The target is general stress protein CsbD from Hyphomicrobiaceae.

Target sequence: MTDNAQAQKNTQTNTASPSGMRGEIEQKWGKFSHQEIRALKDNADLVSQVQSKYSLDHEEAKREVDAFANGRQL

Starting antibody Fv, with heavy (HC) and light (LC) chains each numbered sequentially: VH: QVQLVQSGAEVKKPGSSVKVSCKASGYTDDVYSMHWVRQAPGQGLEWMGWIAPYFDRIQYNEKFKGRVTITADKSTSTAYMELSSLRSEDTAVYYCARFDQGVFYWGQGTTVTVSS VL: DIQMTQSPSSLSASVGDRVTITCKASQNIDINLAWYQQKPGKAPKSLISSASKLLSGVPSRFSGSGSGTDFTLTISSLQPEDFATYFCQQYYSSTSTFGQGTKVEIK

Modelled complex:
């Protein structure tokens, strides 16, 4: 059921992204809409959203986000 | 919405193994975590472990380390829990619980009775 | 492991009473707490996630509050179908744990 996750995202962003990290979120995590990606405030917000959308406890969601971010901040 | 259907009740002898299945029915995707929780007669809920197949992650309660194996078959939307070296104190109802998009769904429970 | 301690272990109440159940975590779990209701012979039913988010189909007399280490489930006006055992669960750590349960009985 994940084969269309990327297709459900808004593939366009008109907002400036400090790191381009939001475009990478769109490619990696298909359960986010374009609007939800624009609304992300910081890495903690991303952890919370990944936790909810991907059925993870907090520690596992943080593990996934930390690995993805590789030291970067939203 | 999502319903979880578990395999039927089992009566087992000490020293044997049991494998309980948990199949998701209804519309779902394969991004989930499946938890296994047991409840001995008159007791509270005891978390046994979970699997998140999308992330290739498995965790077990250390109490059961070495005796419990949790697996999943994505093609059939089915998770399994196998408990080996059964003892009488393993007599319990075994539940699967799927956390999917922020909502928990519980199976109906599988009664496992371990007696000689 | 994160220990979850519920209070009280049991209580007796009448229909119409306001019931308060607390759950204390041994460390900060932010809002990573769920509440369940269980009736004898039945699987648990999820009531609340994220400490305070009432799940669809759950009566509005149920509410949850708290963050960090101290959490509360409240039933504003107890109904006959609410006599059950209630459990909290943390999902902050990879090794989830449950409170020991609170049995709500008819007075």

All structures and binding outcomes here come from computation, and none has been measured.

Problem: True or false: with HC G102L, the binder is predicted to bind the target less well than the starting sequence.

Solution: False; it is predicted to bind far better. The glycine in CDR-H3 has no steady target contact, whereas leucine packs against the target's helical Q51 and S52, probably filling space that glycine leaves empty. This design becomes the parent sequence.

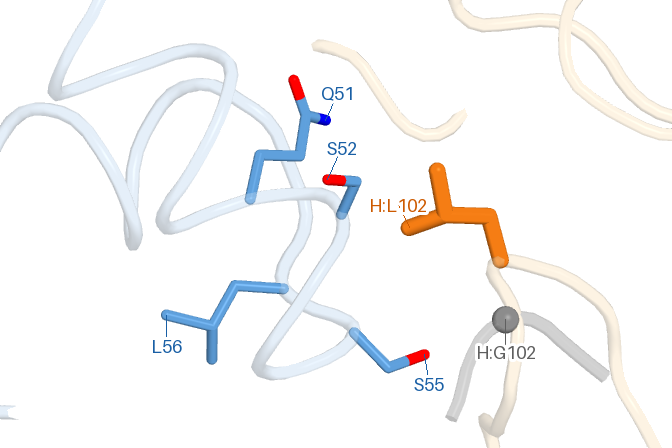
HC G102L beside target Q51, S52, S55 and L56, with the old binder overlaid on the new pose (old side chain gray, new orange, target blue). Here and below, any dashes link polar atoms that lie close in one sampled model; the description keeps to bonds found in a majority of the models.

Problem: Is the predicted effect of HC D100E, LC D30L and LC Y91F on affinity positive, negative, or null?

Solution: Positive. HC position 100 goes from grazing target S55 to forming a backbone hydrogen bond with it. LC L30 rests on target H58, where aspartate had no steady contact, and LC F91 keeps tyrosine's backbone bond to H58. All three mutations carry forward, though this design cannot divide the credit.

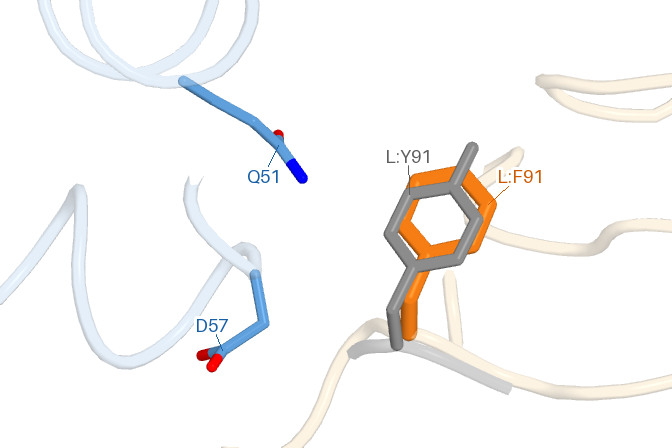
LC Y91F near target Q51 and D57.

Problem: Does the LC Y92H variant still hold onto the modelled target as well as before?

Solution: No, it is predicted to hold on less well. Like tyrosine, this CDR-L3 histidine packs on target H58 and bonds to the backbone of H58 and E59. Nearby, LC S94 trades a hydrogen bond to target D57 for one to E59. These similar contacts leave the decline largely unexplained.

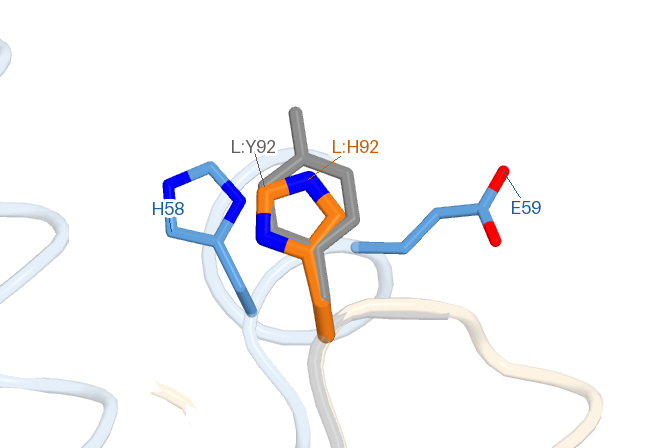
LC Y92H beside target H58 and E59.

Problem: True or false: with HC V31L and LC F91M, predicted binding falls below that of the parent sequence.

Solution: True, and by a wide margin. The CDR-H1 valine packs on target K31 and Y54; leucine loses both contacts, which HC Y32 takes over. LC M91 retains the backbone bond to target H58, but HC E100 and HC L102 lose theirs to S55. Either mutation could be responsible.

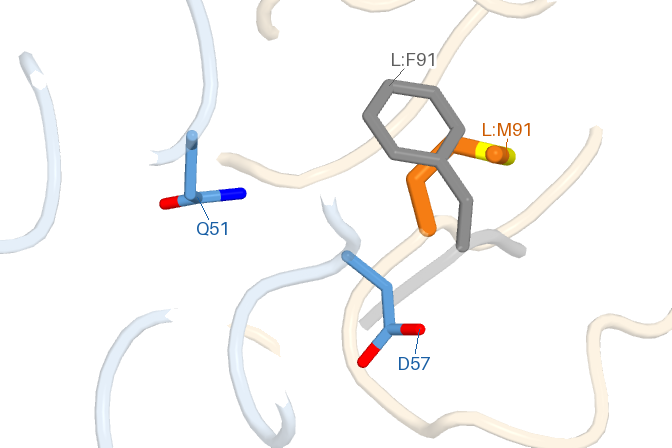
LC F91M near target Q51 and D57.

Problem: Is the effect of LC S93L on computed affinity positive, negative, or null?

Solution: Strongly negative. Serine hydrogen-bonds to target E59, while leucine can only lean against it. HC F99 and HC E100 also lose backbone bonds to target S55. A small hydrogen-bond donor seems to suit this acidic neighbor better than a bulky hydrocarbon.

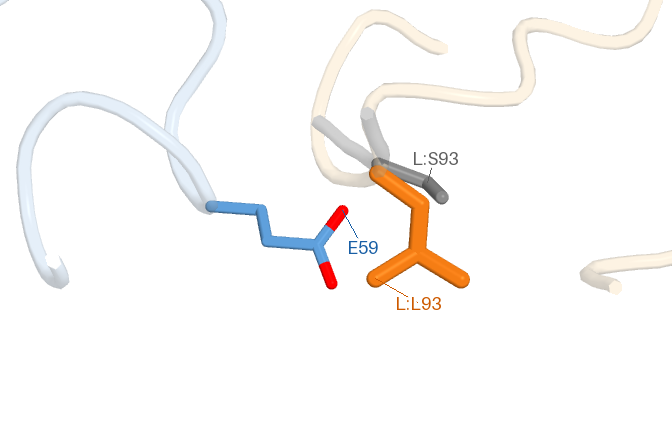
LC S93L beside target E59.

Problem: Is the variant with HC V31W and HC R57Q expected to hold the target as well as before?

Solution: No, its predicted hold is far weaker, and it adopts a different pose. In CDR-H2, arginine's salt bridge to target E60 disappears, and glutamine merely brushes A16 and S17. Tryptophan grazes target H34 in place of valine's packing on K31 and Y54. Lost charge, added bulk, or both may unseat the binder.

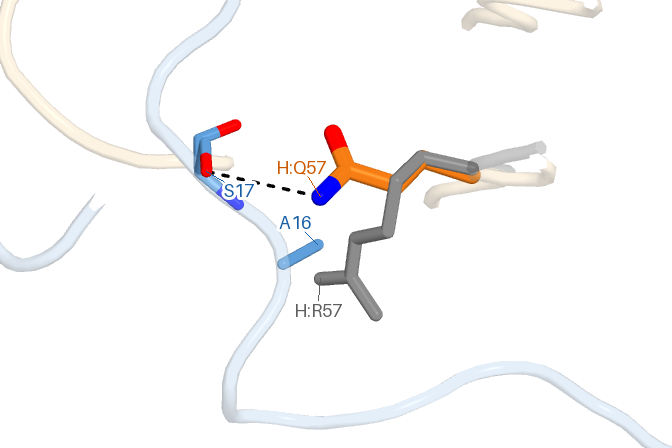
HC R57Q near target A16 and S17, with the old binder overlaid on the new pose.

Problem: True or false: with HC D29L and HC W50R, the binder is expected to bind less well than the parent sequence.

Solution: False; predicted binding improves. In CDR-H2, tryptophan only packs on target E60, whereas arginine forms salt bridges with both D57 and E60, despite approaching the positive R63. HC position 29 gives up its salt bridge to target K31, and HC V31 leaves K31 and Y54. Charge pairing plausibly outweighs these losses, but the mutations are not tested separately. Both enter the parent sequence.

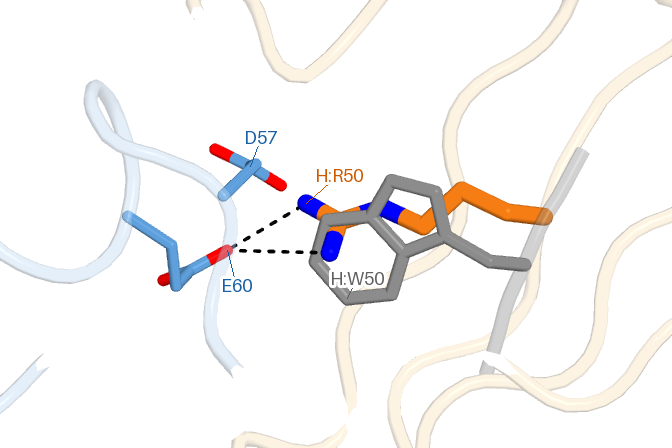
HC W50R beside target D57 and E60.

Problem: Is the modelled effect of LC L30D and LC F91Y on affinity positive, negative, or null?

Solution: About null. Restoring these original residues removes LC position 30's packing on target H58 and preserves LC position 91's backbone bond. This hints that HC D100E mattered most in the earlier trio, although the background has since changed. The parent sequence keeps LC L30 and LC F91.

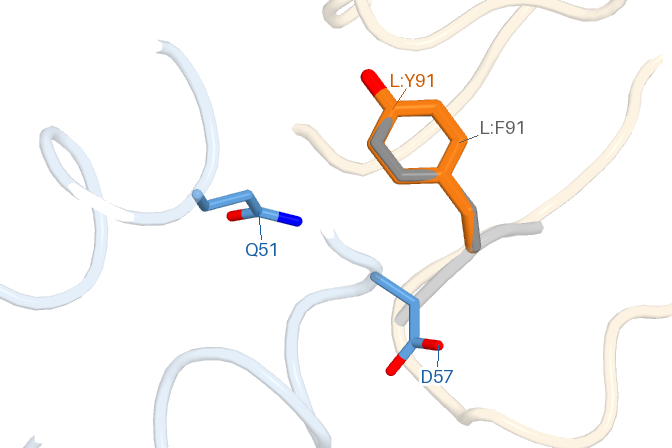
LC F91Y near target Q51 and D57.

Problem: Does the HC L102Q variant keep its predicted hold on the target?

Solution: No, it is expected to hold on less well. Leucine covers target Q51, S52 and S55 and makes a backbone bond to S55. Glutamine hydrogen-bonds to Q51 and the L56 backbone but packs only on Q51. Broad nonpolar packing appears more valuable here than the new polar bonds.

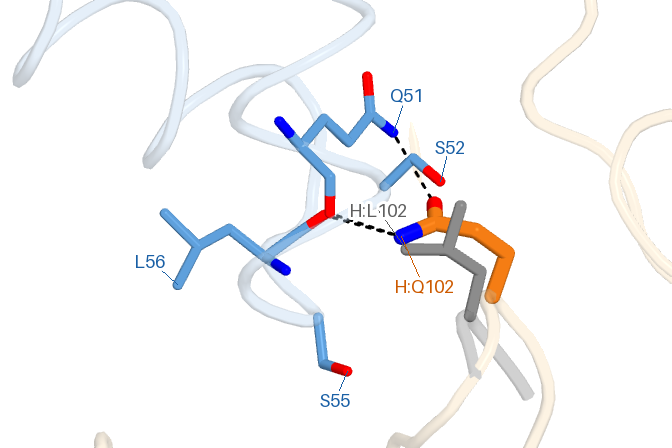
HC L102Q beside target Q51, S52, S55 and L56.

Problem: True or false: with HC L102F and LC S93D, the modelled binder no longer binds as well as the parent sequence.

Solution: True, it is predicted to bind far less well. Phenylalanine still packs on target Q51 and S52 but loses leucine's contacts with S55. Aspartate replaces serine's hydrogen bond with a negative charge beside target E59. Poor fit and repulsion may each contribute.

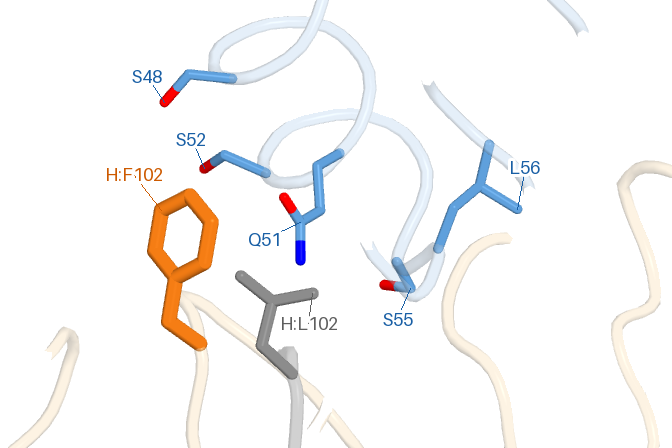
HC L102F near target S48, Q51, S52, S55 and L56.

Problem: Is the expected effect of HC F55L, HC F99I and LC Y92K on affinity positive, negative, or null?

Solution: Strongly negative. Both phenylalanines pack on target L56, and neither smaller replacement does. Lysine keeps tyrosine's backbone bond to target E59 but drops the one to H58. Uncovering L56 may be costly, though three simultaneous mutations obscure the cause.

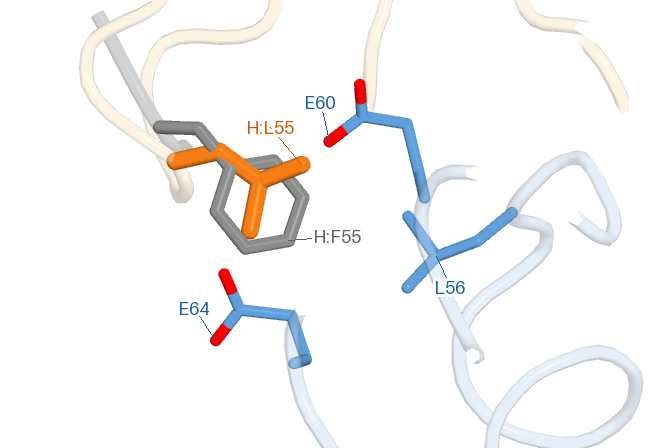
HC F55L near target L56, E60 and E64.

Problem: Is the LC N32Y variant predicted to hold onto the target as well as before?

Solution: No, far less well. The CDR-L1 tyrosine hydrogen-bonds to target Q51, as asparagine does, and adds packing on Q51 and H58. However, LC L30 loses H58 and LC S93 loses its bond to E59, suggesting that the ring crowds its neighbors.

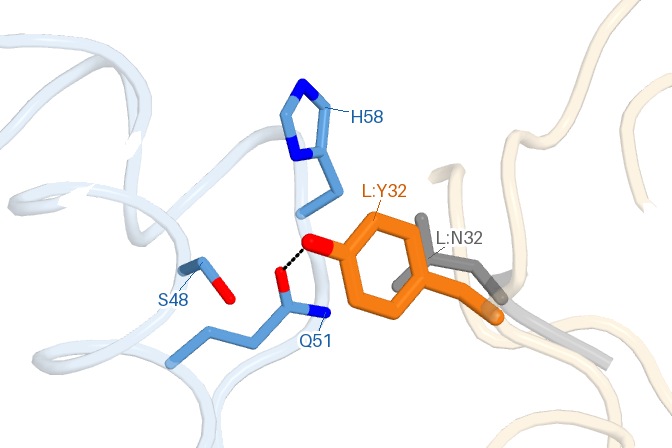
LC N32Y near target S48, Q51 and H58.

Problem: True or false: HC F99L with LC F91V lowers predicted affinity relative to the parent sequence.

Solution: True, substantially. Leucine still touches target L56 but loses phenylalanine's packing and backbone bond at S55. HC Q101 and HC L102 lose their S55 bonds too, while valine preserves the LC backbone bond to H58. CDR-H3 seems to loosen, through either mutation or both.

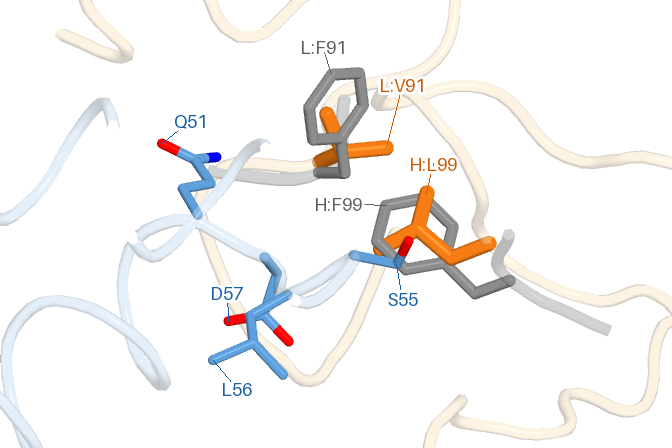
HC F99L and LC F91V near target Q51, S55, L56 and D57.

Problem: Is the effect of HC F99Y on predicted affinity positive, negative, or null?

Solution: Strongly negative. Tyrosine keeps phenylalanine's contacts and adds a hydrogen bond to the target L56 backbone. Yet HC R50 loses its salt bridge to D57, and HC Q101 its bond to S55. Accommodating even one hydroxyl here apparently disturbs the surrounding contacts.

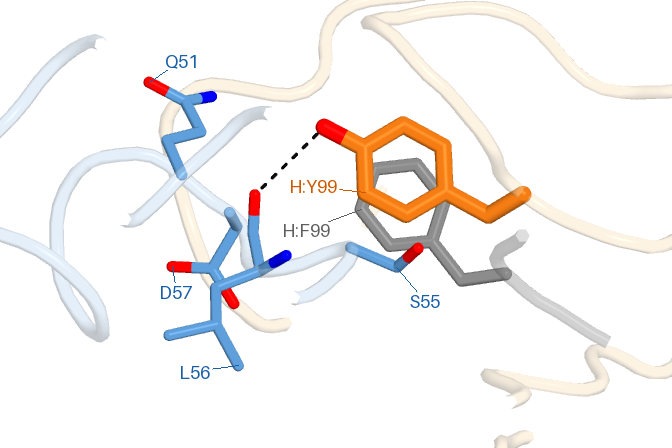
HC F99Y near target Q51, S55, L56 and D57.

Problem: Does the HC F55Y variant still hold the modelled target as well as before?

Solution: Yes, its predicted hold is about the same. Both rings pack on target L56, E60 and E64, so this CDR-H2 site seems to have room for a hydroxyl. With no gain, the parent sequence retains phenylalanine.

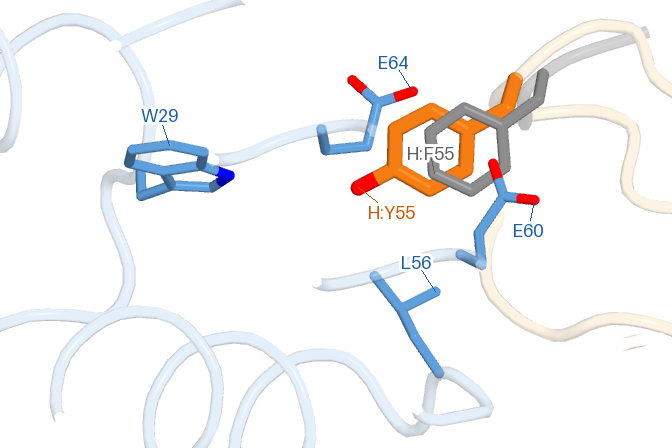
HC F55Y near target W29, L56, E60 and E64.

Problem: True or false: with HC R50M, LC F91I and LC S93F, computed binding is weaker than for the parent sequence.

Solution: True, it is far weaker, and the pose shifts. Uncharged methionine forfeits the salt bridges to target D57 and E60. Phenylalanine replaces serine's hydrogen bond to E59 with packing, while isoleucine keeps the backbone bond to H58. Together, the mutations probably leave this acidic patch short of polar partners.

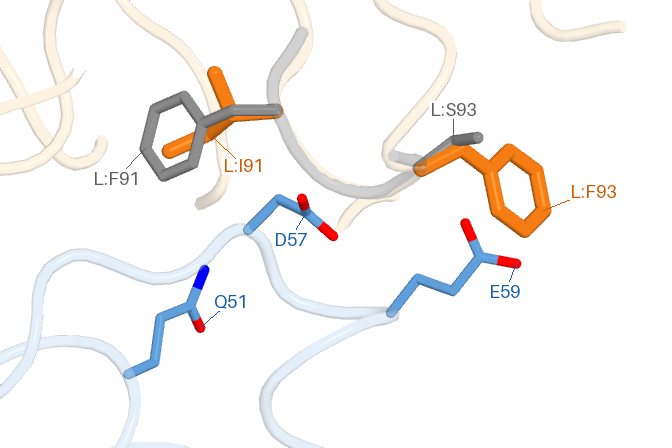
LC F91I and LC S93F near target Q51, D57 and E59.

Problem: Is the computed effect of HC R57Q and HC F99W on affinity positive, negative, or null?

Solution: Strongly negative, with a different pose. Glutamine contacts target G20 and G23 instead of pairing with E60, and tryptophan meets Q27 instead of S55 and L56. Both designs containing HC R57Q change pose, suggesting that arginine anchors the binder, but neither isolates it.

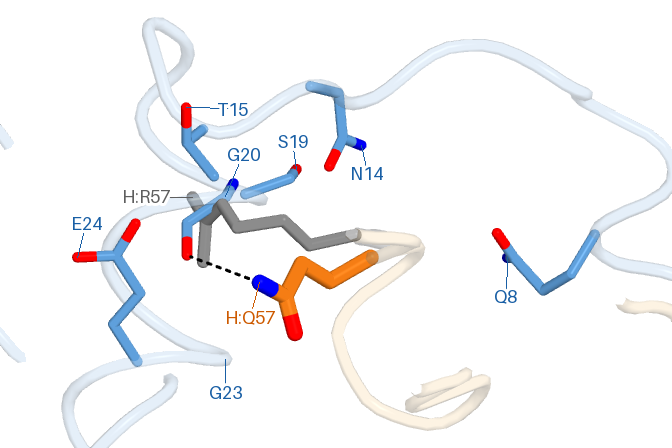
HC R57Q near target Q8, N14, T15, S19, G20, G23 and E24, with the old binder overlaid on the new pose.

The best design carries HC D29L, W50R, D100E and G102L with LC D30L and Y91F. It has a confidently modelled interface and is predicted to bind far better than the starting sequence.

Final sequence: VH: QVQLVQSGAEVKKPGSSVKVSCKASGYTLDVYSMHWVRQAPGQGLEWMGRIAPYFDRIQYNEKFKGRVTITADKSTSTAYMELSSLRSEDTAVYYCARFEQLVFYWGQGTTVTVSS VL: DIQMTQSPSSLSASVGDRVTITCKASQNILINLAWYQQKPGKAPKSLISSASKLLSGVPSRFSGSGSGTDFTLTISSLQPEDFATYFCQQFYSSTSTFGQGTKVEIK

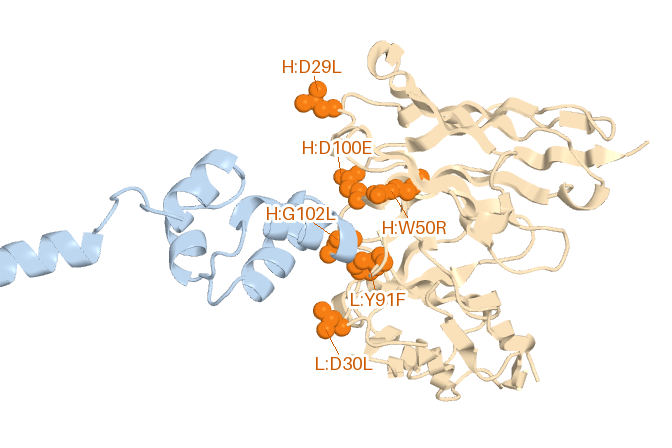
The final complex, with the target pale blue, the binder pale orange and mutated side chains as orange spheres.

The predictions favor a binder that grips the target's S55–E60 stretch and the flanking helices. They favor leucine at HC 102 against Q51 and S52, phenylalanine at HC 99 against S55 and L56, and either phenylalanine or tyrosine at HC 55 over L56, E60 and E64. The acidic patch appears to want arginines at HC 50 and HC 57 and a small donor, serine, at LC 93. Tyrosine at LC 92 and compact asparagine at LC 32 suit H58 and Q51, respectively.

The predictions argue against glutamine at HC 102, leucine at LC 93, histidine at LC 92, and tyrosine at HC 99 or LC 32. Added contacts can come at the expense of neighboring ones, so the favored side chains are those that preserve the CDR-H3 backbone bonds to S55 and the polar contacts with D57, E59 and E60.